# Nanobody design against an antitoxin from Eubacteriales

Target sequence: MGYFDEKFHKREKKYRRNYEIDDSLYVRLEQLSTVYDATITDLVNASLEHLIESEKISLYKKADNDFSVTHTLLIRESNLAGLEELKAKYGVSIYKLVNIAIRNALDES

Starting nanobody (both chains are numbered sequentially): QVQLVESGGGSVQAGGSLRLSCAASGRTFSIGQMAWFRQAPGKERENVAVINWSDGDTYYAESVKGRFTISRDNAKNTVYLQMNSLKPEDTAVYYCAAAGDDRFIQLYPGGYPYWGQGTQVTVSS

The predicted pose of the binder on its target:
Amino acid sequence: MGYFDEKFHKREKKYRRNYEIDDSLYVRLEQLSTVYDATITDLVNASLEHLIESEKISLYKKADNDFSVTHTLLIRESNLAGLEELKAKYGVSIYKLVNIAIRNALDES
Amino acid sequence: QVQLVESGGGSVQAGGSLRLSCAASGRTFSIGQMAWFRQAPGKERENVAVINWSDGDTYYAESVKGRFTISRDNAKNTVYLQMNSLKPEDTAVYYCAAAGDDRFIQLYPGGYPYWGQGTQVTVSS
């Protein structure tokens, strides 16, 4: 184990979560998953990591004709912990934080 | 251009109240939201409260919910922060901020182009 620790990084534990994602954002994620050859789970985890580090929380209202759909995602343990910290600090629901994270990442790419 | 001037800061004992005011001038018709931030010594500037100018929607930091109230007077282009049940932890410089966008409630400092110079609030135990 010490030898492999010097050569490789261990995979972080991931847990299943059901997140509601606004469909307008999910469609954009699907597009990017093709461009980057990355899974939706990869893109969401990267988006959450970025929000947790930056704390750039902008509360937006989704468009009247938008809707959200539940998606099952494997979320890294560090991102789960960071989301709970943001929820406690800002009083913003996990649903809103997830969608803000995705939107921030999409607008920056 | 928008200029912001805070007033109403001072010293108070724990459990007391203060009311901060922030008067906006200049191109005030372009304001979409106004906010209060605070910065304690050695800490990052943090959001306290936001009010959306068009619909009056509000946001409060968890640490101040139920104790602080943000309100506005459109005729005076002024926002207020009523601070009740003050604690020593509320000691900070309080800043007024304004942004033009009314589609979002901005919780981070980088979302605000206009700032006042700050007013000191000191809460002694």

All structures and binding outcomes here are predictions from modeled complexes, not measurements.

## Step 1: I105P

Q: Would I105P leave the binder binding the target any differently from the reference (the best design so far, here the starting one)?

A: Yes, much more weakly, by prediction. Binder I105, in CDR3, packs against target L59, and the two share a backbone hydrogen bond. With proline, the model finds no convincing placement for the binder. Proline lacks a backbone NH and restricts the chain's shape, so it may disrupt this pairing. I105 stays.

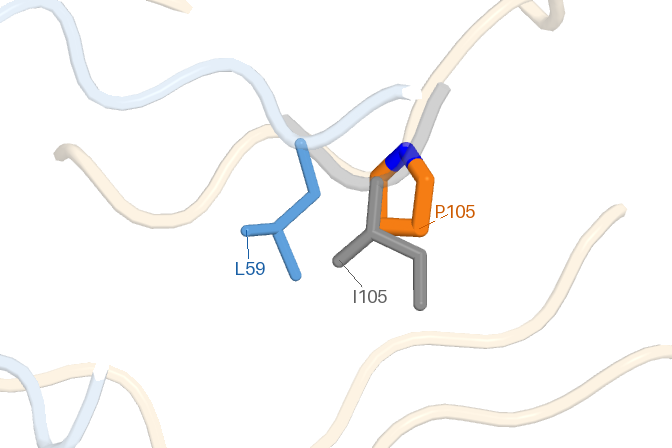
I105P near target L59, with the old side chain in gray, the new one in orange and target residues in blue. Each close-up shows one of several predicted models, with close polar atoms joined by dashes; some don't hold up in repeat predictions, and the text doesn't count them.

## Step 2: D102P

Q: What's the likely effect of D102P?

A: Likely a gain in binding. Neither aspartate nor proline at this CDR3 position touches the target consistently, so the contacts don't explain the gain. Proline may steady the loop just ahead of the residues that meet the target. The D102P design becomes the reference.

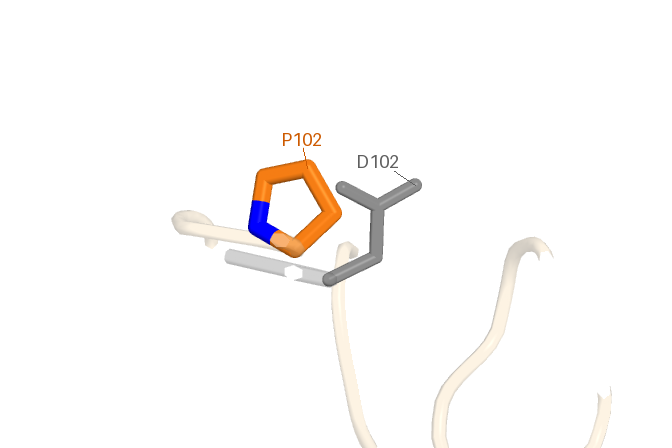
D102P, with no target residue close enough to draw.

## Step 3: R103Y

Q: Should I expect R103Y to leave binding to the target intact, or change it?

A: Expect a large change for the worse. Binder R103, in CDR3, only grazes target L59 and Y60, yet with tyrosine the complex cannot be modeled reliably. Such light contact does not account for the loss; arginine may instead support the loop's shape. R103 stays.

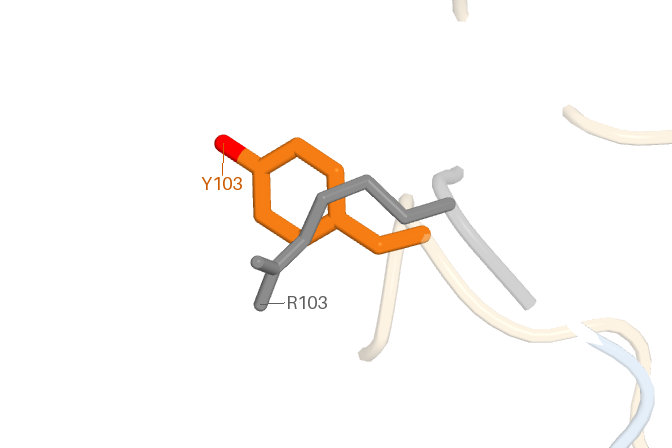
R103Y, with no target residue within drawing range.

## Step 4: F104D

Q: Would F104D make the binder hold the target any differently?

A: No, predicted binding is essentially the same. Binder F104, in CDR3, rests against target S58, Y60 and R103. Aspartate still touches S58 and Y60 and forms a salt bridge with the target's R103. The charge pair plausibly makes up for losing the ring. The reference keeps F104.

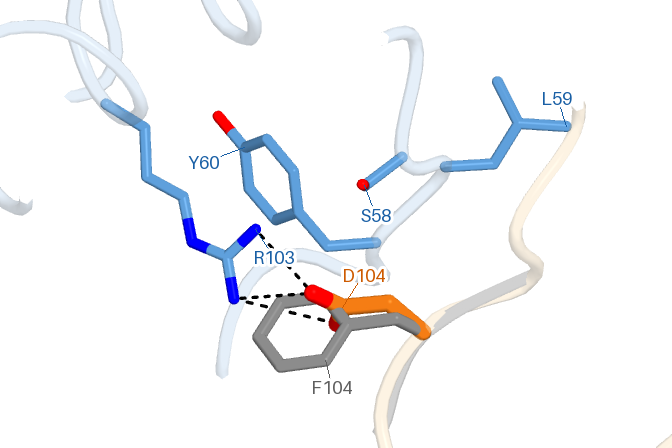
F104D beside target S58, L59, Y60 and R103.

## Step 5: Y59I

Q: What's the likely effect of Y59I?

A: Likely a loss in binding. Binder Y59, in CDR2, packs against target L59 and hydrogen bonds to the backbone of target Y90. Isoleucine hardly reaches L59 and cannot make that side-chain bond. In the binder's framework, E62 loses contact with target G91, while E44 gains a salt bridge to target K89 that apparently cannot compensate. Y59 stays.

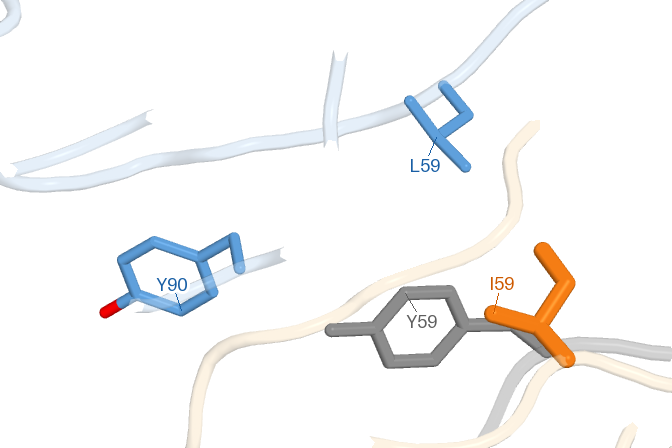
Y59I beside target L59 and Y90.

## Step 6: R103E

Q: Should I expect R103E to preserve binding, or change it?

A: Expect it to become much worse. The binder arginine's light touch on target L59 and Y60 gives way to a complex with no dependable arrangement. An acid might seem suited to the target's own R103 nearby, but the prediction offers no support for that pairing. The replacement is dropped.

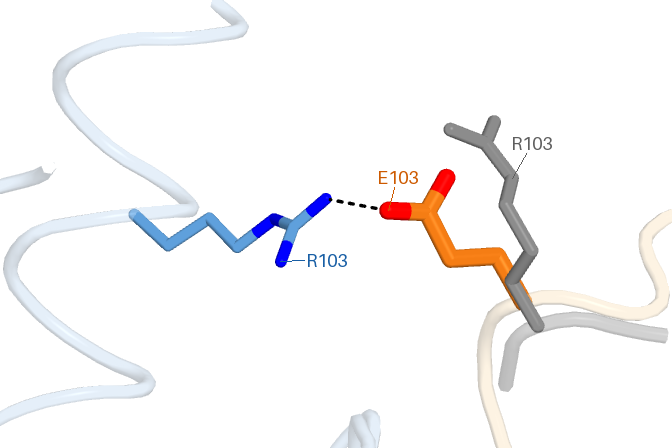
R103E near the target's R103.

## Step 7: R103I

Q: Would R103I leave the binder binding any differently from the reference?

A: Yes, far more weakly in the prediction. Again the model cannot place the binder with confidence. Isoleucine could in principle suit target L59 and Y60, but it appears unable to supply whatever the long, positive arginine contributes. The reference is unchanged.

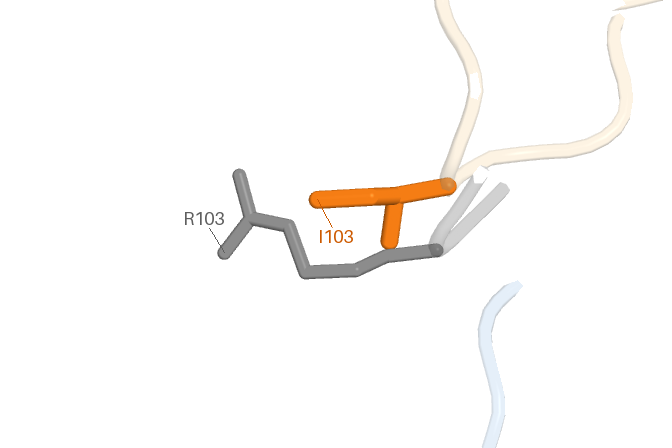
R103I, with no target residue near enough to show.

## Step 8: Y108E

Q: What's the likely effect of Y108E?

A: Likely a large loss in binding. Binder Y108, in CDR3, lies against target K56 and I57; with glutamate, no trustworthy complex emerges. The ring probably covers isoleucine and the hydrocarbon part of lysine in a way that a small charged group cannot. Target E55 could also repel an acid. Y108 stays.

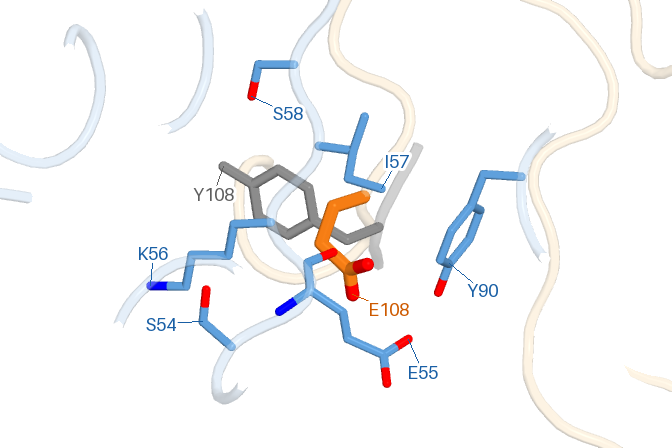
Y108E beside target S54, E55, K56, I57, S58 and Y90.

## Step 9: Y59K

Q: Should I expect Y59K to leave binding intact, or change it?

A: Expect a change, much for the worse. Like tyrosine, lysine packs against target L59 and hydrogen bonds to the backbone of target Y90. Binder E44 gains a salt bridge with target K89 but also comes close to the like-charged target E55. These contacts don't fully explain so large a loss. A flexible, charged side chain may be a poor substitute for a ring beside leucine. Y59 is kept.

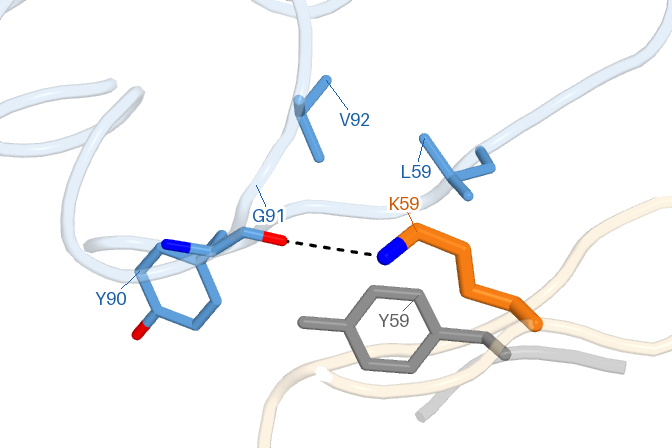
Y59K beside target L59, Y90, G91 and V92.

## Step 10: L107R

Q: Would L107R make the binder hold the target any differently?

A: Yes, it is predicted to bind far more weakly. Binder L107, in CDR3, packs against target I57 and L59 and shares a backbone hydrogen bond with I57. With arginine, the binder's position becomes uncertain. Forcing a long, charged side chain into this hydrophobic patch is probably costly. L107 stays.

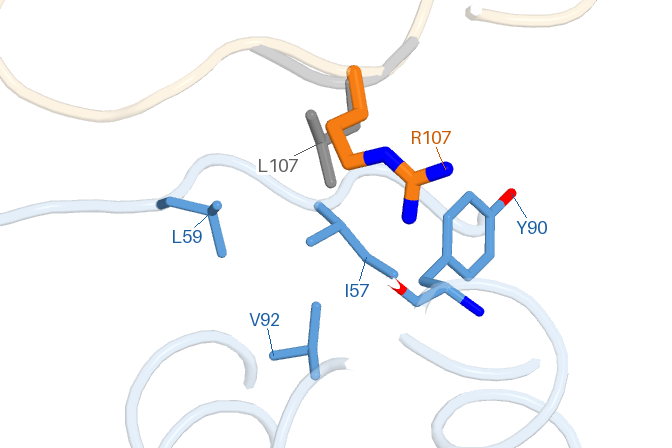
L107R, with the variant laid onto the earlier design's pose, beside target I57, L59, Y90 and V92.

## Step 11: R103A

Q: What's the likely effect of R103A?

A: Likely a large loss in binding. Alanine still brushes target L59 but loses the faint contact with Y60, too little to explain the drop. Since aromatic, acidic, branched and small replacements all fare badly, the cause is probably the removal of arginine itself. Binder R103 stays.

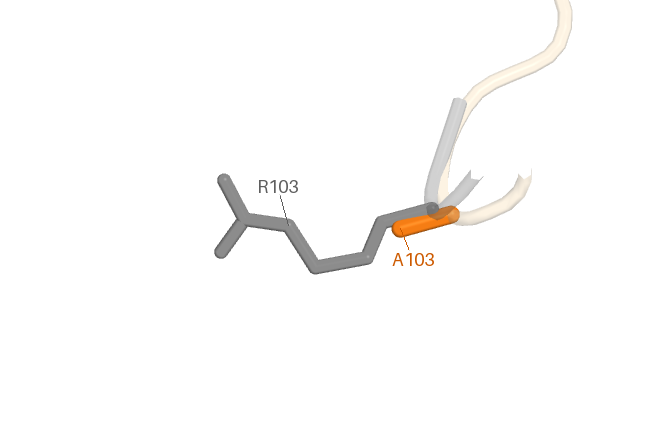
R103A, with no target residue close enough to appear.

## Step 12: Y59F

Q: Should I expect Y59F to preserve binding, or change it?

A: Expect a change for the worse. Phenylalanine keeps the packing against target L59 but lacks the hydroxyl, so the hydrogen bond to the target Y90 backbone disappears. Binder E62 also loses contact with target G91. Taken with isoleucine and lysine, this suggests the site favors a ring and a hydrogen-bonding tip together. Y59 remains.

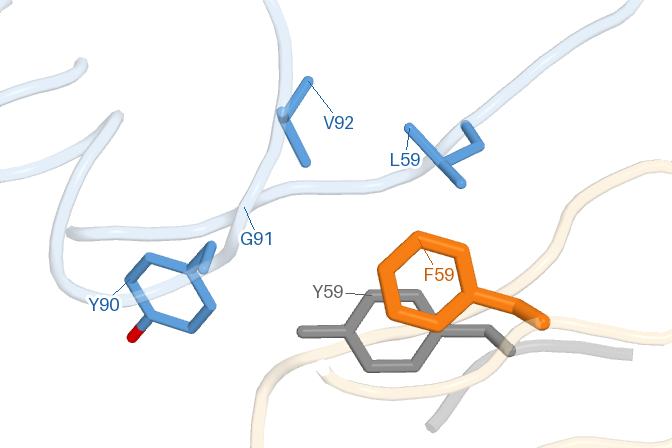
Y59F beside target L59, Y90, G91 and V92.

## Step 13: F104Y

Q: Would F104Y leave the binder binding any differently from the reference?

A: No, the prediction is essentially unchanged. Tyrosine keeps phenylalanine's packing against target S58, Y60 and R103 and adds a hydrogen bond to that arginine. The bond may do little more than replace one with water. The reference keeps F104.

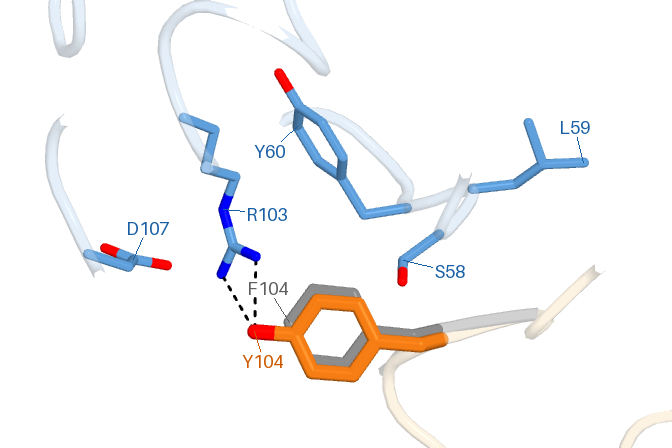
F104Y beside target S58, L59, Y60, R103 and D107.

## Step 14: Q106D

Q: What's the likely effect of Q106D?

A: Likely a gain in binding. Both glutamine and aspartate at this CDR3 position hydrogen bond to target S58, so no new contact explains it. The shorter, charged aspartate may be a better acceptor, and its charge may suit a target loop containing K56 and K61. The reference now carries D102P+Q106D.

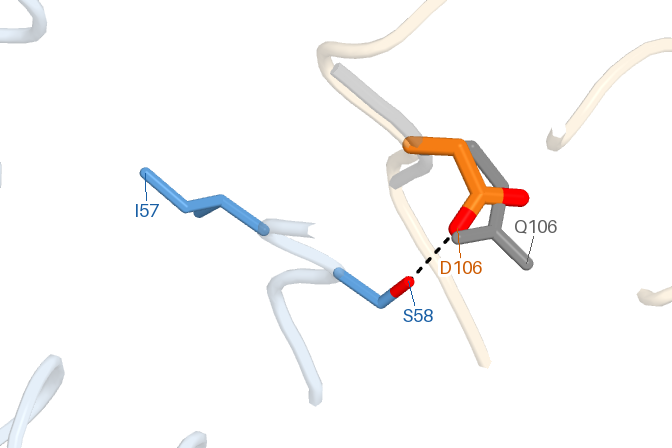
Q106D beside target I57 and S58.

## Step 15: I105M

Q: Should I expect I105M to leave binding intact, or change it?

A: Expect a change for the better. Methionine keeps both the backbone hydrogen bond and the packing with target L59. Binder Y59 also picks up packing against L59, though the starting design showed that contact too. The flexible, unbranched methionine may let both binder residues fit around the leucine more closely while, unlike proline, leaving the backbone free to pair. I105M joins the reference.

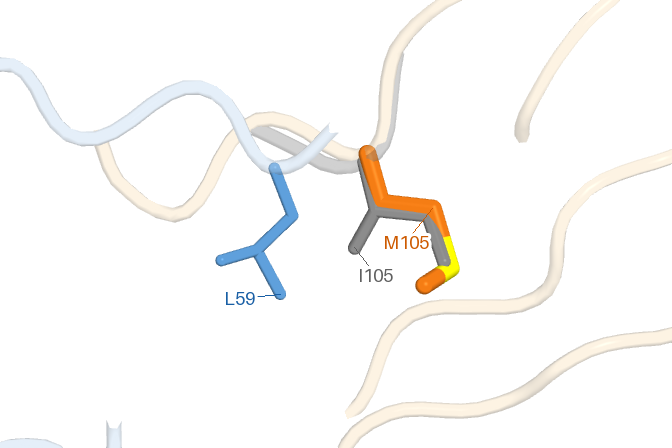
I105M beside target L59.

## Step 16: F29S

Q: Would F29S make the binder hold the target any differently?

A: No, predicted binding is about the same. Neither phenylalanine nor serine at this CDR1 position makes lasting contact with the target, which fits the neutral result. The reference keeps F29.

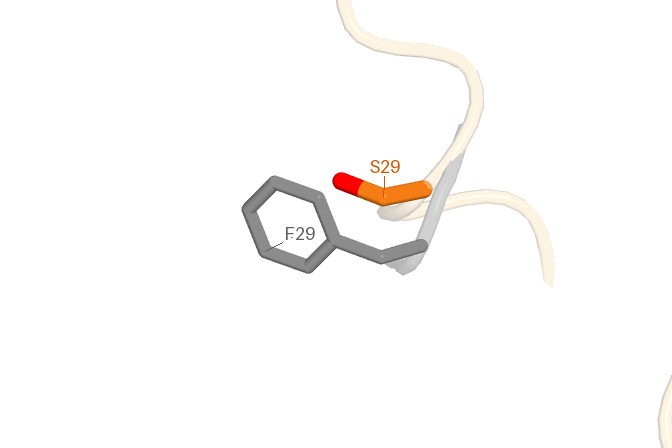
F29S, with no target residue near enough to draw.

## The final design

The best design carries D102P+I105M+Q106D. It is predicted to bind far better than the starting nanobody, and its interface is modeled with confidence.

Final sequence: QVQLVESGGGSVQAGGSLRLSCAASGRTFSIGQMAWFRQAPGKERENVAVINWSDGDTYYAESVKGRFTISRDNAKNTVYLQMNSLKPEDTAVYYCAAAGDPRFMDLYPGGYPYWGQGTQVTVSS

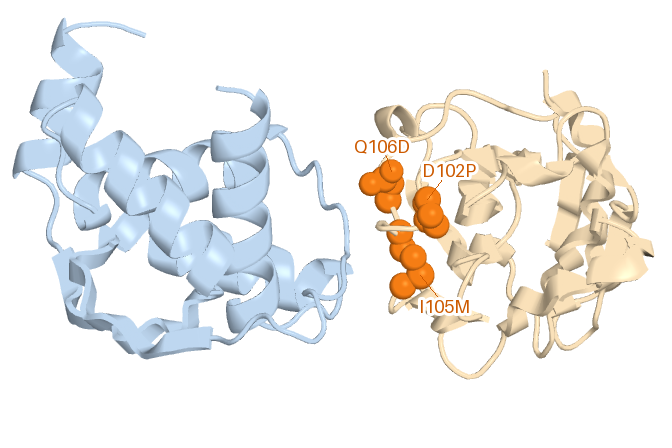
The whole final complex, with the target in pale blue, the binder in pale orange and the side chains changed by D102P+I105M+Q106D as orange spheres.

## What this target wants from a binder

The predictions favor a CDR3 that runs along the target loop from K56 to Y60, with backbone hydrogen bonds from binder 105 to target L59 and from binder 107 to target I57. The favored side chains are methionine at 105 and leucine at 107 for that hydrophobic patch, aspartate at 106 for target S58, and tyrosine at 108 against target K56 and I57. Proline is favored at binder 102, where it makes no steady contact. Binder 104 is more permissive, taking phenylalanine, tyrosine or aspartate about equally.

In CDR2, the predictions favor tyrosine at 59, reaching both target L59 and the backbone of target Y90. In the final model, binder D55 and D57 form salt bridges with target K61, and framework E62 touches target G91, though none of these three binder positions was varied.

The models argue against proline at binder 105, arginine at 107, glutamate at 108, and isoleucine, lysine or phenylalanine at 59. They also favor keeping binder R103: although it ends up near the like-charged target R103, every replacement tried is predicted to weaken binding greatly.